# Replacements in a nanobody directed at a clostridial Lrp/AsnC regulator

The starting design is a 123-residue nanobody (VHH), modelled with its CDR3 lying across a helix and a neighbouring strand of an Lrp/AsnC family transcriptional regulator from Clostridia.

Target sequence: MASRAYLLIKVSDTLDKDAFIEAVSELEKKFEVDFVDPVVGKYDLVVMIETSGSIDELARSIENLSWITKVEVLKFVALQDKRCLSLYDIESLLGGA

Starting design: QVQLVESGGGLVQAGGSLRLSCAASGRTIRIIWMAWFRQAPGKEREFVAAVNYGGSTNYADSVKGRFTISRDNAKNTVFLQMNSLKPEDTAVYYCAARSSGFTEVEEQFFAYWGQGTQVTVSS

The two are predicted to dock like this:
């Protein structure tokens, strides 16, 4: 029933260390948030969300937080809606027998 | 939303042992770090021990070798086995938790807190 996604988040350059810690705590306390991981790279946070509602609406509400500058959404794939190749199927396609 | 409930506090003689427990409940399905902090009367709250989901531990120097932190991930429960207790271990012990991936174990990095359990070590 619940849908899951990763959110890749950029935060404002104006956050100092204490403000950044508090911002992570704010996200962590949201009902739909499973975890918040601070990272180094193109993005500053990786967040896992789970909701029975709309992933896109939740991501938009998070993006509206004043200290967030960008949110990119990576939704979990729904393999029941795609042809799922098992390891056995893959071996058959490669001609193994 | 995580709710933390501590148990196992009490009165014990110096040299004795106690085992504290803290159960986490609520919506959050992965609690990355669980920790114990303590606060003696008139002092600031201080770090005691922490354990992450993978079993890595961190201890304050004042308790190393005497206290052991462990967790049961299936029950979201953290334990603190306190051995060789001293009067200076007397404090309110607080359970803390977070689902953030910070590596630091200082108090400000923990989002969820229990109400505390009293440990009193008599001489």
């Amino acid at each position: 029933m619940a849908s899951r996604a990763y959110l890749l988040i950029k935060v404002s350059d104006t956050l100092d260390k204490d403000a950044f810690i508090e911002a992570v705590s704010e996200l962590e306390k949201k009902f739909e948030v499973d975890f918040v991981d601070p990272v180094v790279g193109k993005y500053d946070l990786v967040v896992m969300i789970e909701t029975s509602g709309s992933i896109d609406e939740l991501a938009r509400s998070i993006e509206n937080l004043s200290w967030i500058t960008k949110v990119e959404v990576l939704k979990f794939v729904a393999l029941q809606d795609k042809r799922c190749l098992s390891l056995y199927d893959i071996e058959s396609l490669l001609g193994g027998a | 939303q995580v709710q933390l409930v501590e148990s196992g506090g009490g009165l014990v003689q110096a040299g004795g042992s106690l085992r504290l427990s803290c159960a986490a409940s609520g919506r959050t399905i992965r609690i990355i770090w669980m920790a114990w902090f303590r606060q003696a009367p008139g002092k600031e709250r201080e770090f005691v021990a922490a354990v992450n989901y993978g079993g890595s531990t961190n201890y304050a120097d004042s308790v190393k070798g005497r206290f052991t932190i462990s967790r049961d991930n299936a029950k979201n429960t953290v334990f603190l086995q306190m051995n060789s207790l001293k009067p200076e271990d007397t404090a309110v012990y607080y359970c803390a938790a977070r689902s953030s991936g910070f590596t630091e174990v200082e108090e400000q990095f923990f989002a969820y807190w229990g109400q505390g359990t009293q440990v009193t070590v008599s001489s």

All structures and outcomes here are computed, not measured in an assay. Numbering is sequential along each chain.

In CDR3, S99 and G101 pair with the backbone of target V36, and S99 also hydrogen-bonds to target E28. Binder F102 rests on target F20, I21, V24 and P38, while binder A111 and Y112 cover target E28 and K29. CDR1 reaches target F31 and D34.

Each mutant is compared with the parent sequence, the best design at that point. Its replacements are carried forward only if it does better.

## G101->S and Q108->E

The bottom line on G101->S and Q108->E is poorer predicted binding. Binder S101 keeps the backbone bond to target V36 and engages target D37, but binder E108 only grazes target I21, against which glutamine packs. A charge may suit this nonpolar spot poorly.

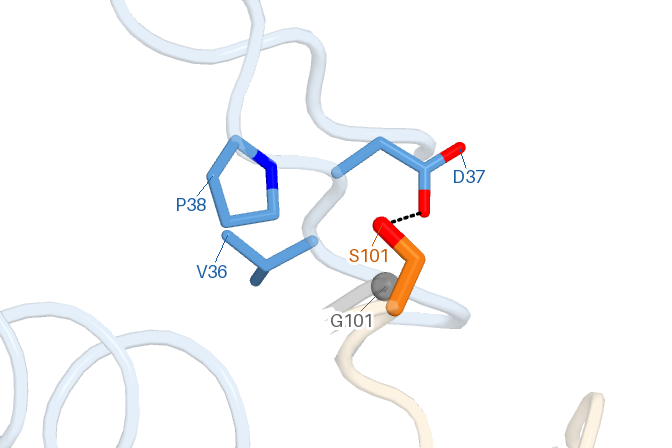
G101->S beside target V36, D37 and P38, with the old side chain gray, the new one orange and target residues blue. The close-ups each come from a single predicted structure, whose polar contacts are dashed; the text follows the consensus of the predictions, so the two can differ.

## I29->R, S99->Y and A111->Q

Applied to this binder, I29->R, S99->Y and A111->Q yield a much looser predicted binder. No reliable pose emerges. In the parent sequence, S99 fits between target E28 and the strand, where a tyrosine ring may lack room.

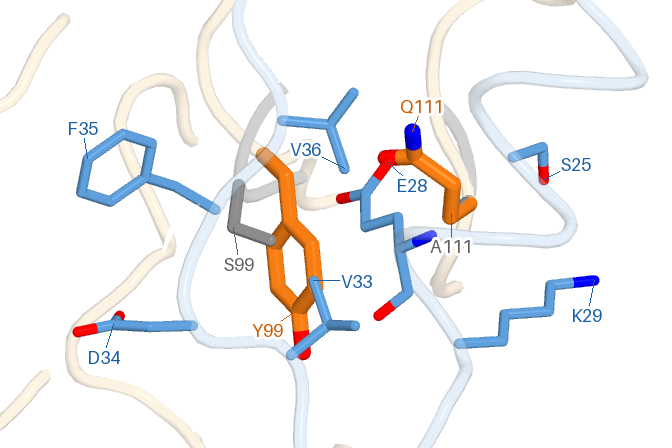
S99->Y and A111->Q laid onto the parent pose, near target E28, K29 and F35.

## R27->M, S99->K and Y112->N

Upon R27->M, S99->K and Y112->N, the complex is predicted to form far less readily, and its geometry is uncertain. The binder gives up the serine hydroxyl that bonds to target E28, the ring covering target E28 and K29, and the arginine against target F31. Any of these losses could contribute.

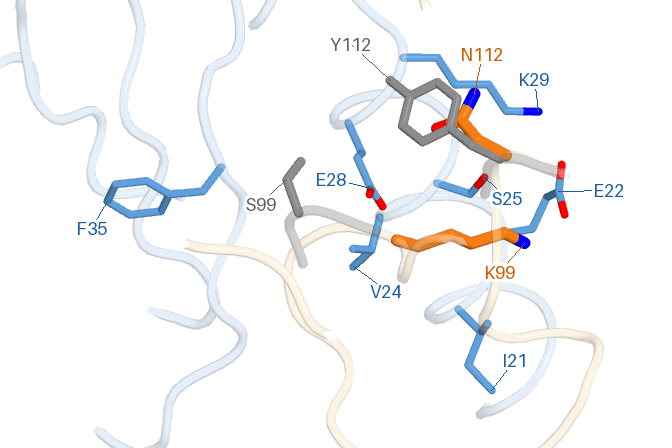
S99->K and Y112->N laid onto the parent pose, near target E28, K29 and F35.

## I29->L and F102->Y

For I29->L and F102->Y, the result is poorer predicted binding, without a dependable pose. Tyrosine adds a hydroxyl to the binder ring that sits on target F20, I21, V24 and P38, a patch with little to offer a polar group. The leucine's share is unknown.

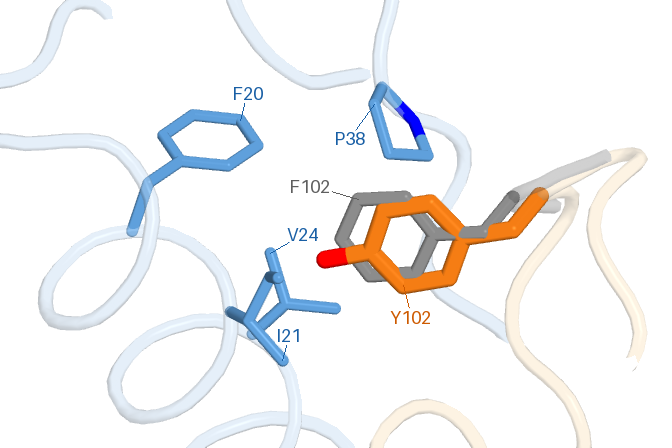
F102->Y with target F20, I21, V24 and P38.

## S100->T and F102->W

S100->T and F102->W yield a binder expected to hold more loosely. Binder W102 touches the same residues as phenylalanine. Binder T100 trades a backbone hydrogen bond to target E28 for packing on E28 and V36, and binder S99 loses its bond to the target D34 backbone. The added bulk may displace the loop.

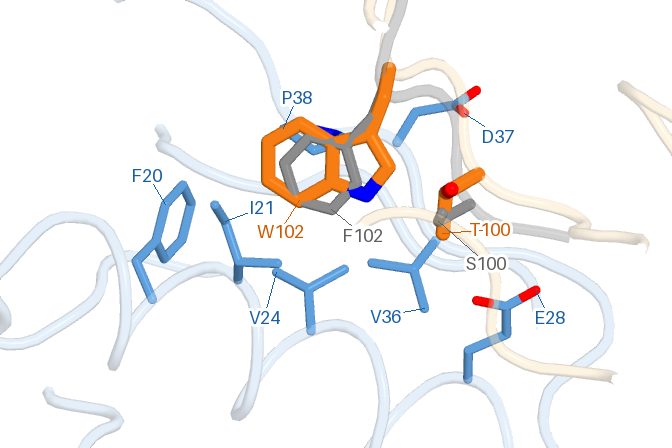
S100->T and F102->W with target F20, I21, V24, E28 and V36.

## A111->S and Y112->F

Upon A111->S and Y112->F, the complex is predicted to form more readily. Binder S111 hydrogen-bonds to target S25 and E28, which alanine's methyl cannot do. Binder F112 still covers target E28 and K29, without tyrosine's hydrogen bond. The new serine bonds plausibly outweigh that loss and the loss of binder S99's backbone pairing with target V36. Both replacements enter the parent sequence.

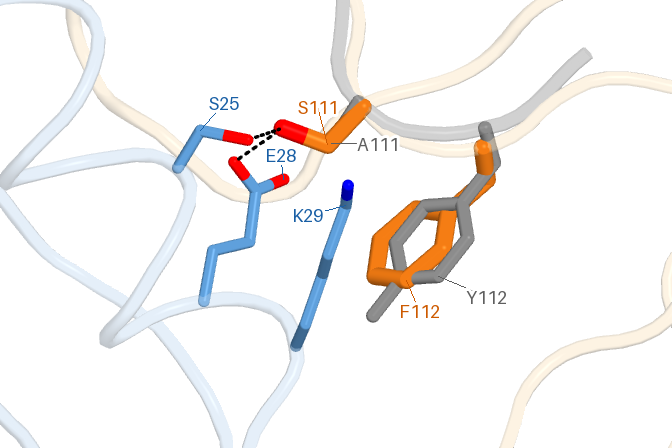
A111->S and Y112->F with target S25, E28 and K29.

## S99->Y and S100->R

The outcome of S99->Y and S100->R is much poorer predicted binding, with no settled pose. Both binder serines bond to target E28 in the parent sequence, and two large side chains probably crowd that close approach.

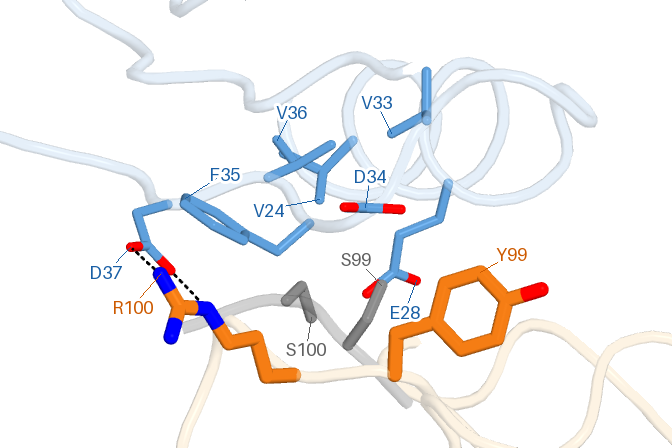
S99->Y and S100->R with target V24, E28, F35 and V36.

## I29->K and T103->S

Applied together, I29->K and T103->S yield a tighter predicted binder. Binder K29 keeps isoleucine's packing on target D34 and adds hydrogen bonds to the backbone of target E28, K30 and V33. Its ammonium group suits the carbonyls exposed where the helix ends. Binder S99 also regains its pairing with target V36. Binder position 103 has no lasting contact either way, so lysine is the likelier cause. Both replacements are retained.

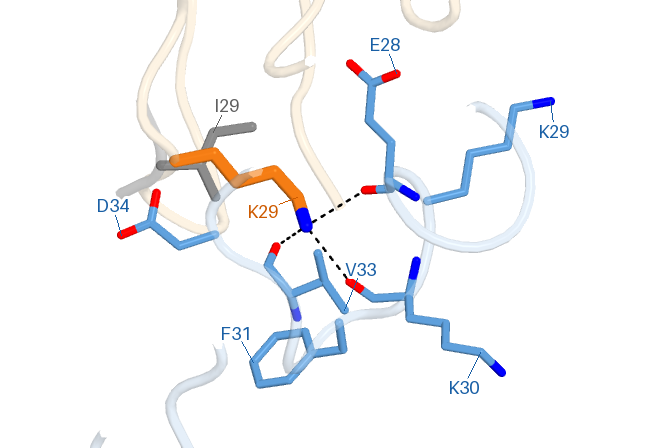
I29->K with target E28, K30, V33 and D34.

## K29->R and F112->W

Upon K29->R and F112->W, the complex is expected to form far less readily. Binder R29 bonds to target E28 and V33 but misses K30, and binder W112 loses contact with target K29. Binder S99 and G101 both lose backbone pairing with target V36, although S99 bonds to it in another way, and binder F102 leaves target F20. The larger groups appear to shift the fit.

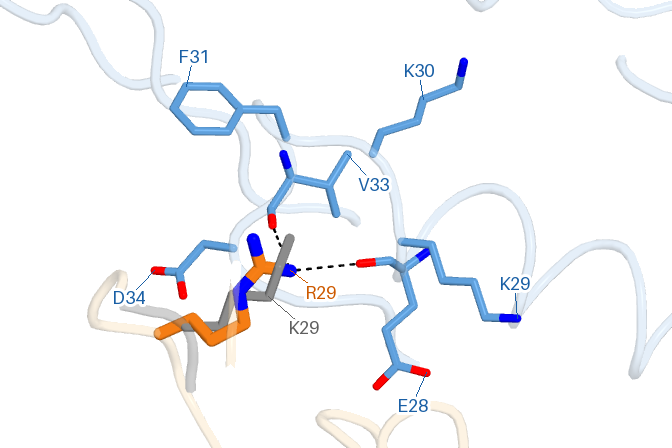
K29->R with target E28, K30, V33 and D34.

## I31->L, G101->S and F109->W

The net effect of I31->L, G101->S and F109->W is poorer predicted binding. Binder W109 extends its contact from target I21 to F20 and P38, while binder F102 loses F20. Binder S101 bonds to target D37 but no longer to V36, and binder R30 loses its salt bridge to D37 and its packing on target F35. Serine may compete with R30 for the aspartate. Binder position 31 stays off the interface.

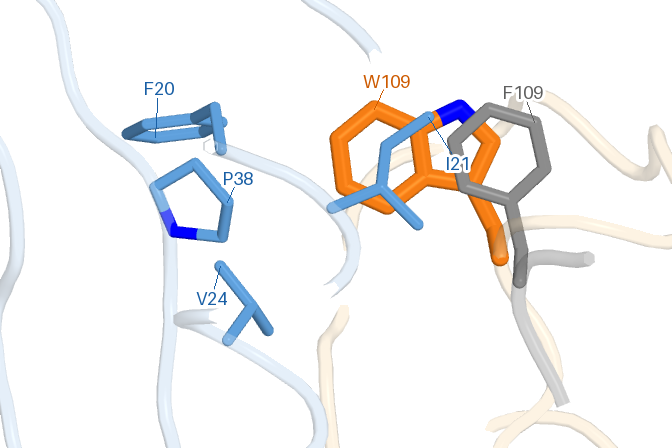
F109->W with target F20, I21, V24 and P38.

## S99->H, G101->Y and S111->T

S99->H, G101->Y and S111->T yield a far looser predicted binder that cannot be placed reliably. Rings replace two small binder residues that pair with target V36, probably obstructing the backbone approach. Threonine also adds a methyl beside the hydroxyl that bonds to target S25 and E28.

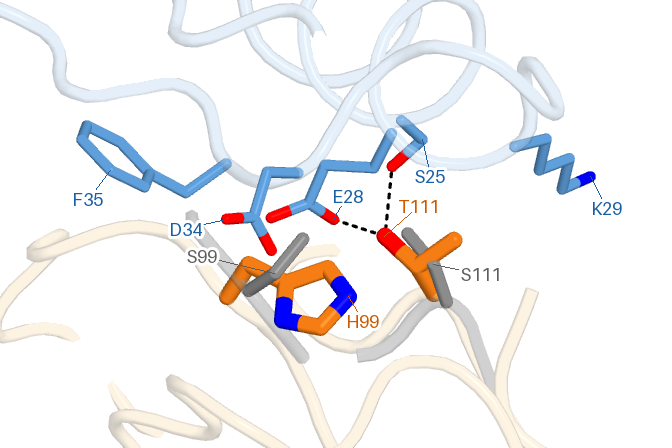
S99->H and S111->T with target S25, E28, K29 and F35.

## S99->R, F102->W and S111->A

With S99->R, F102->W and S111->A, the modelled complex forms far less readily. Binder R99 bonds to the backbone of target E28, V33 and D34, while binder K29 loses its bonds to target E28 and K30, suggesting that the two cations compete. Binder A111 forfeits the bonds to target S25 and E28, binder R27 loses packing on target F31, and binder W102 gains no new partner.

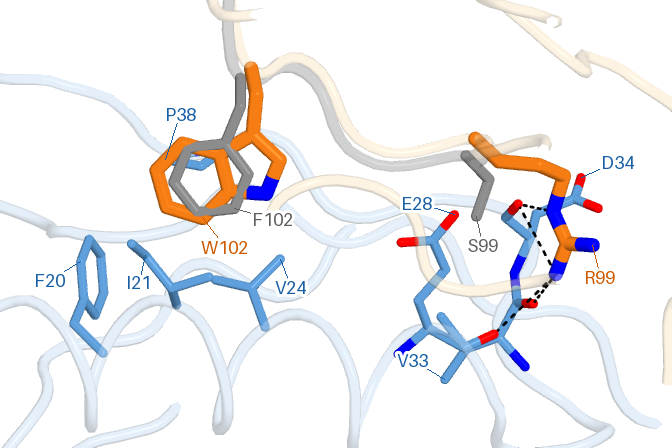
S99->R and F102->W with target F20, I21, E28, V33 and D34.

## R27->N, K29->P and S99->D

The bottom line on R27->N, K29->P and S99->D is much poorer predicted binding, with an unresolved pose. The binder loses the arginine on target F31, and proline cannot supply lysine's hydrogen bonds. Binder D99 would probably be repelled by target E28 and D34.

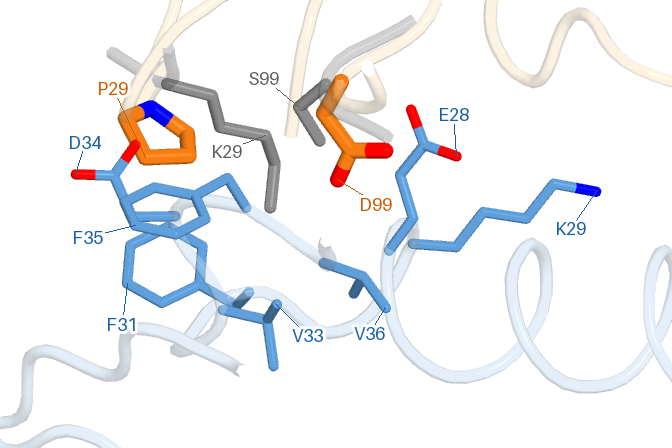
K29->P and S99->D laid onto the parent pose, near target E28, V33 and D34.

## S100->R and F112->L

Applied to the parent sequence, S100->R and F112->L yield a much looser predicted binder, lacking a trustworthy pose. Binder S100 only brushes target V24, E28, V36 and D37, yet arginine may not fit there despite the nearby acids. Leucine removes the ring covering target E28 and K29.

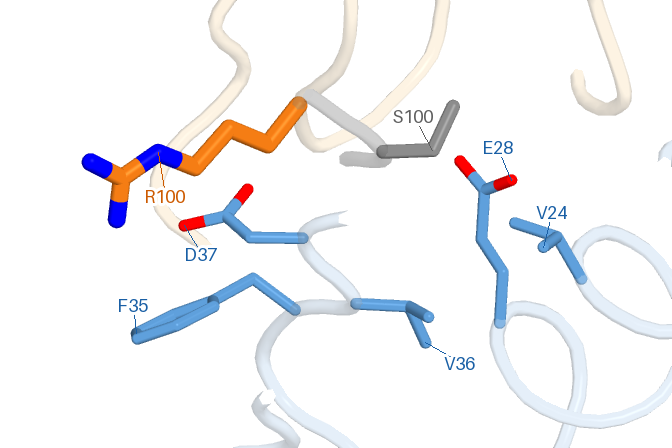
S100->R laid onto the parent pose, near target V24, E28, V36 and D37.

## K29->I, Q108->R and F112->Y

Upon K29->I, Q108->R and F112->Y, the complex is predicted to form far less readily. Binder I29 packs on target D34 but loses lysine's backbone contacts, and binder Y112 touches only target E28. Binder S99 and S111 each lose a contact with E28. Binder R108 exchanges packing on target I21 for a salt bridge to target D18, which apparently does not compensate.

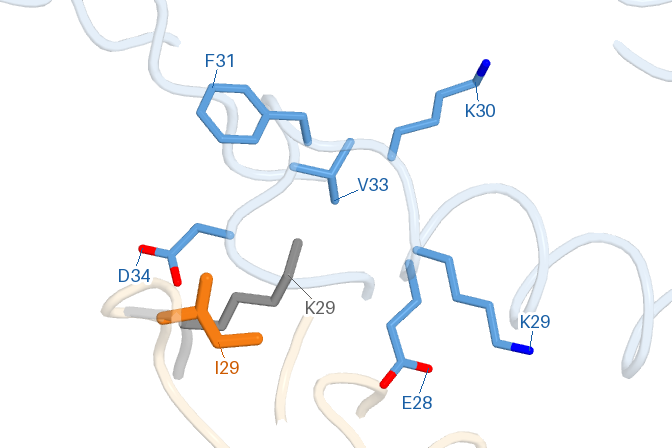
K29->I with target E28, K30, V33 and D34.

## S100->W and F112->L

For S100->W and F112->L, the result is poorer predicted binding. Binder W100 packs on target V24 and P38, but binder L112 has no stable contact. Binder S99 and G101 lose backbone pairing with target V36, and G101 also releases D37. Gains elsewhere, including a salt bridge from binder R27 to target E50, seem insufficient.

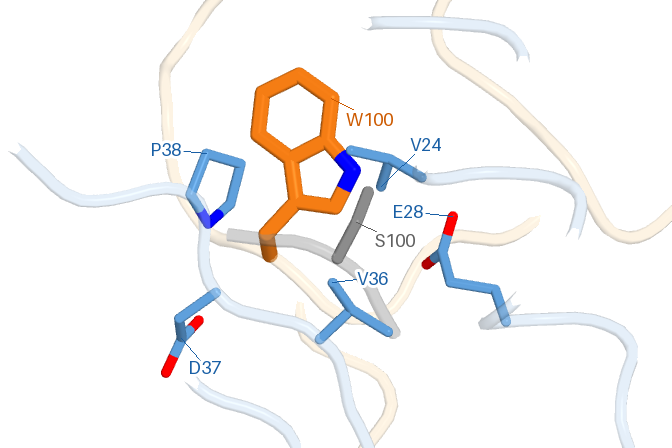
S100->W with target V24, E28, V36, D37 and P38.

## I32->Y, Q108->P and F109->W

I32->Y, Q108->P and F109->W yield a binder expected to hold more tightly. Binder W109 spreads from target I21 onto F20 and V24, taking over F20 from binder F102. Binder P108 keeps the contact with I21 and may stiffen the loop, and binder E106 gains a salt bridge to target K17. Binder position 32 makes no persistent contact.

Backbone pairing with target V36 is lost, although binder S99 still bonds to it. Since W109 also appears in an earlier, less favorable mutant, any benefit from it probably depends on context. All three replacements join the parent sequence.

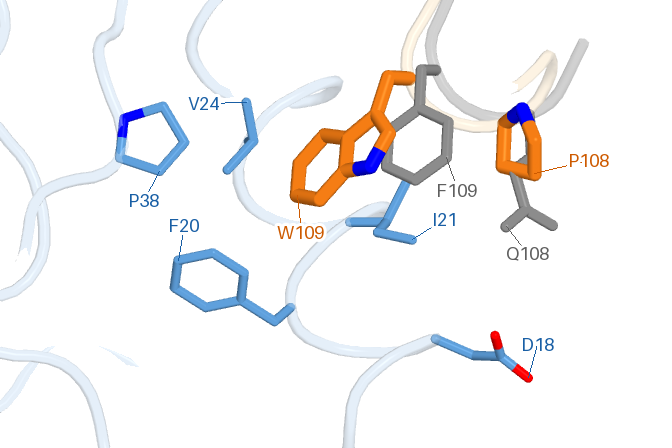
Q108->P and F109->W with target F20, I21 and V24.

## K29->S, F102->L and E106->D

Upon K29->S, F102->L and E106->D, the complex is predicted to form less readily. Binder S29 loses the bonds to target E28, K30 and V33, and binder D106 loses the salt bridge to target K17, probably because both are too short. Binder L102 preserves the packing on target P38.

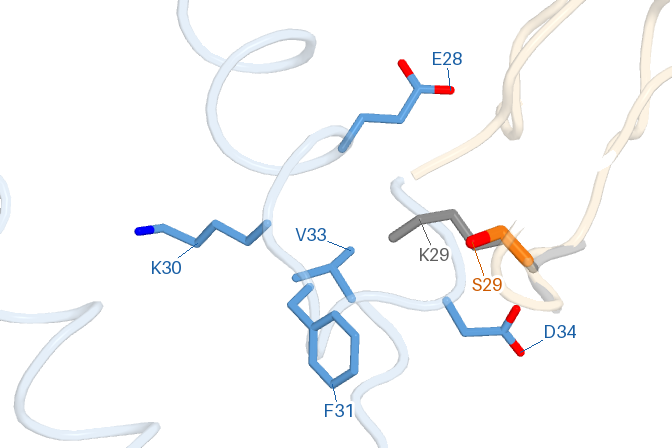
K29->S with target E28, K30, V33 and D34.

## Final design and the target's preferences

The best design carries I29->K, I32->Y, T103->S, Q108->P, F109->W, A111->S and Y112->F. Its modelled interface is confident, and its predicted binding is far better than that of the starting design.

Final sequence: QVQLVESGGGLVQAGGSLRLSCAASGRTKRIYWMAWFRQAPGKEREFVAAVNYGGSTNYADSVKGRFTISRDNAKNTVFLQMNSLKPEDTAVYYCAARSSGFSEVEEPWFSFWGQGTQVTVSS

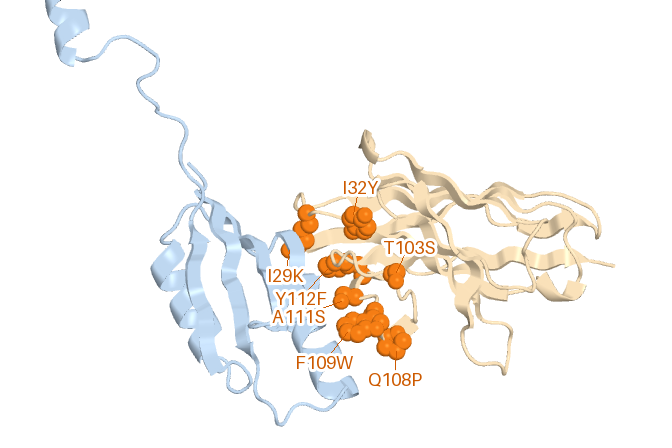
The final complex, with the target pale blue, the binder pale orange and side chains that differ from the start shown as orange spheres.

Because every mutant combines replacements, preferences at single positions are inferences. Around target E28, the predictions favor lysine at binder position 29 for the backbone carbonyls, serines at 99 and 111 for short hydrogen bonds, and phenylalanine at 112 to cover target E28 and K29.

On the nonpolar patch of target F20, I21, V24 and P38, they favor binder F102 and W109, with P108 alongside. At the edges, binder E106 pairs with target K17, binder R30 with target D37, and binder R27 rests on target F31.

The predictions argue against enlarging binder residues 99 to 101, placing a charge at 99 or 108, or exchanging the binder's K29 or F112. Above all, they favor a compact serine-serine-glycine segment lying close to the target strand.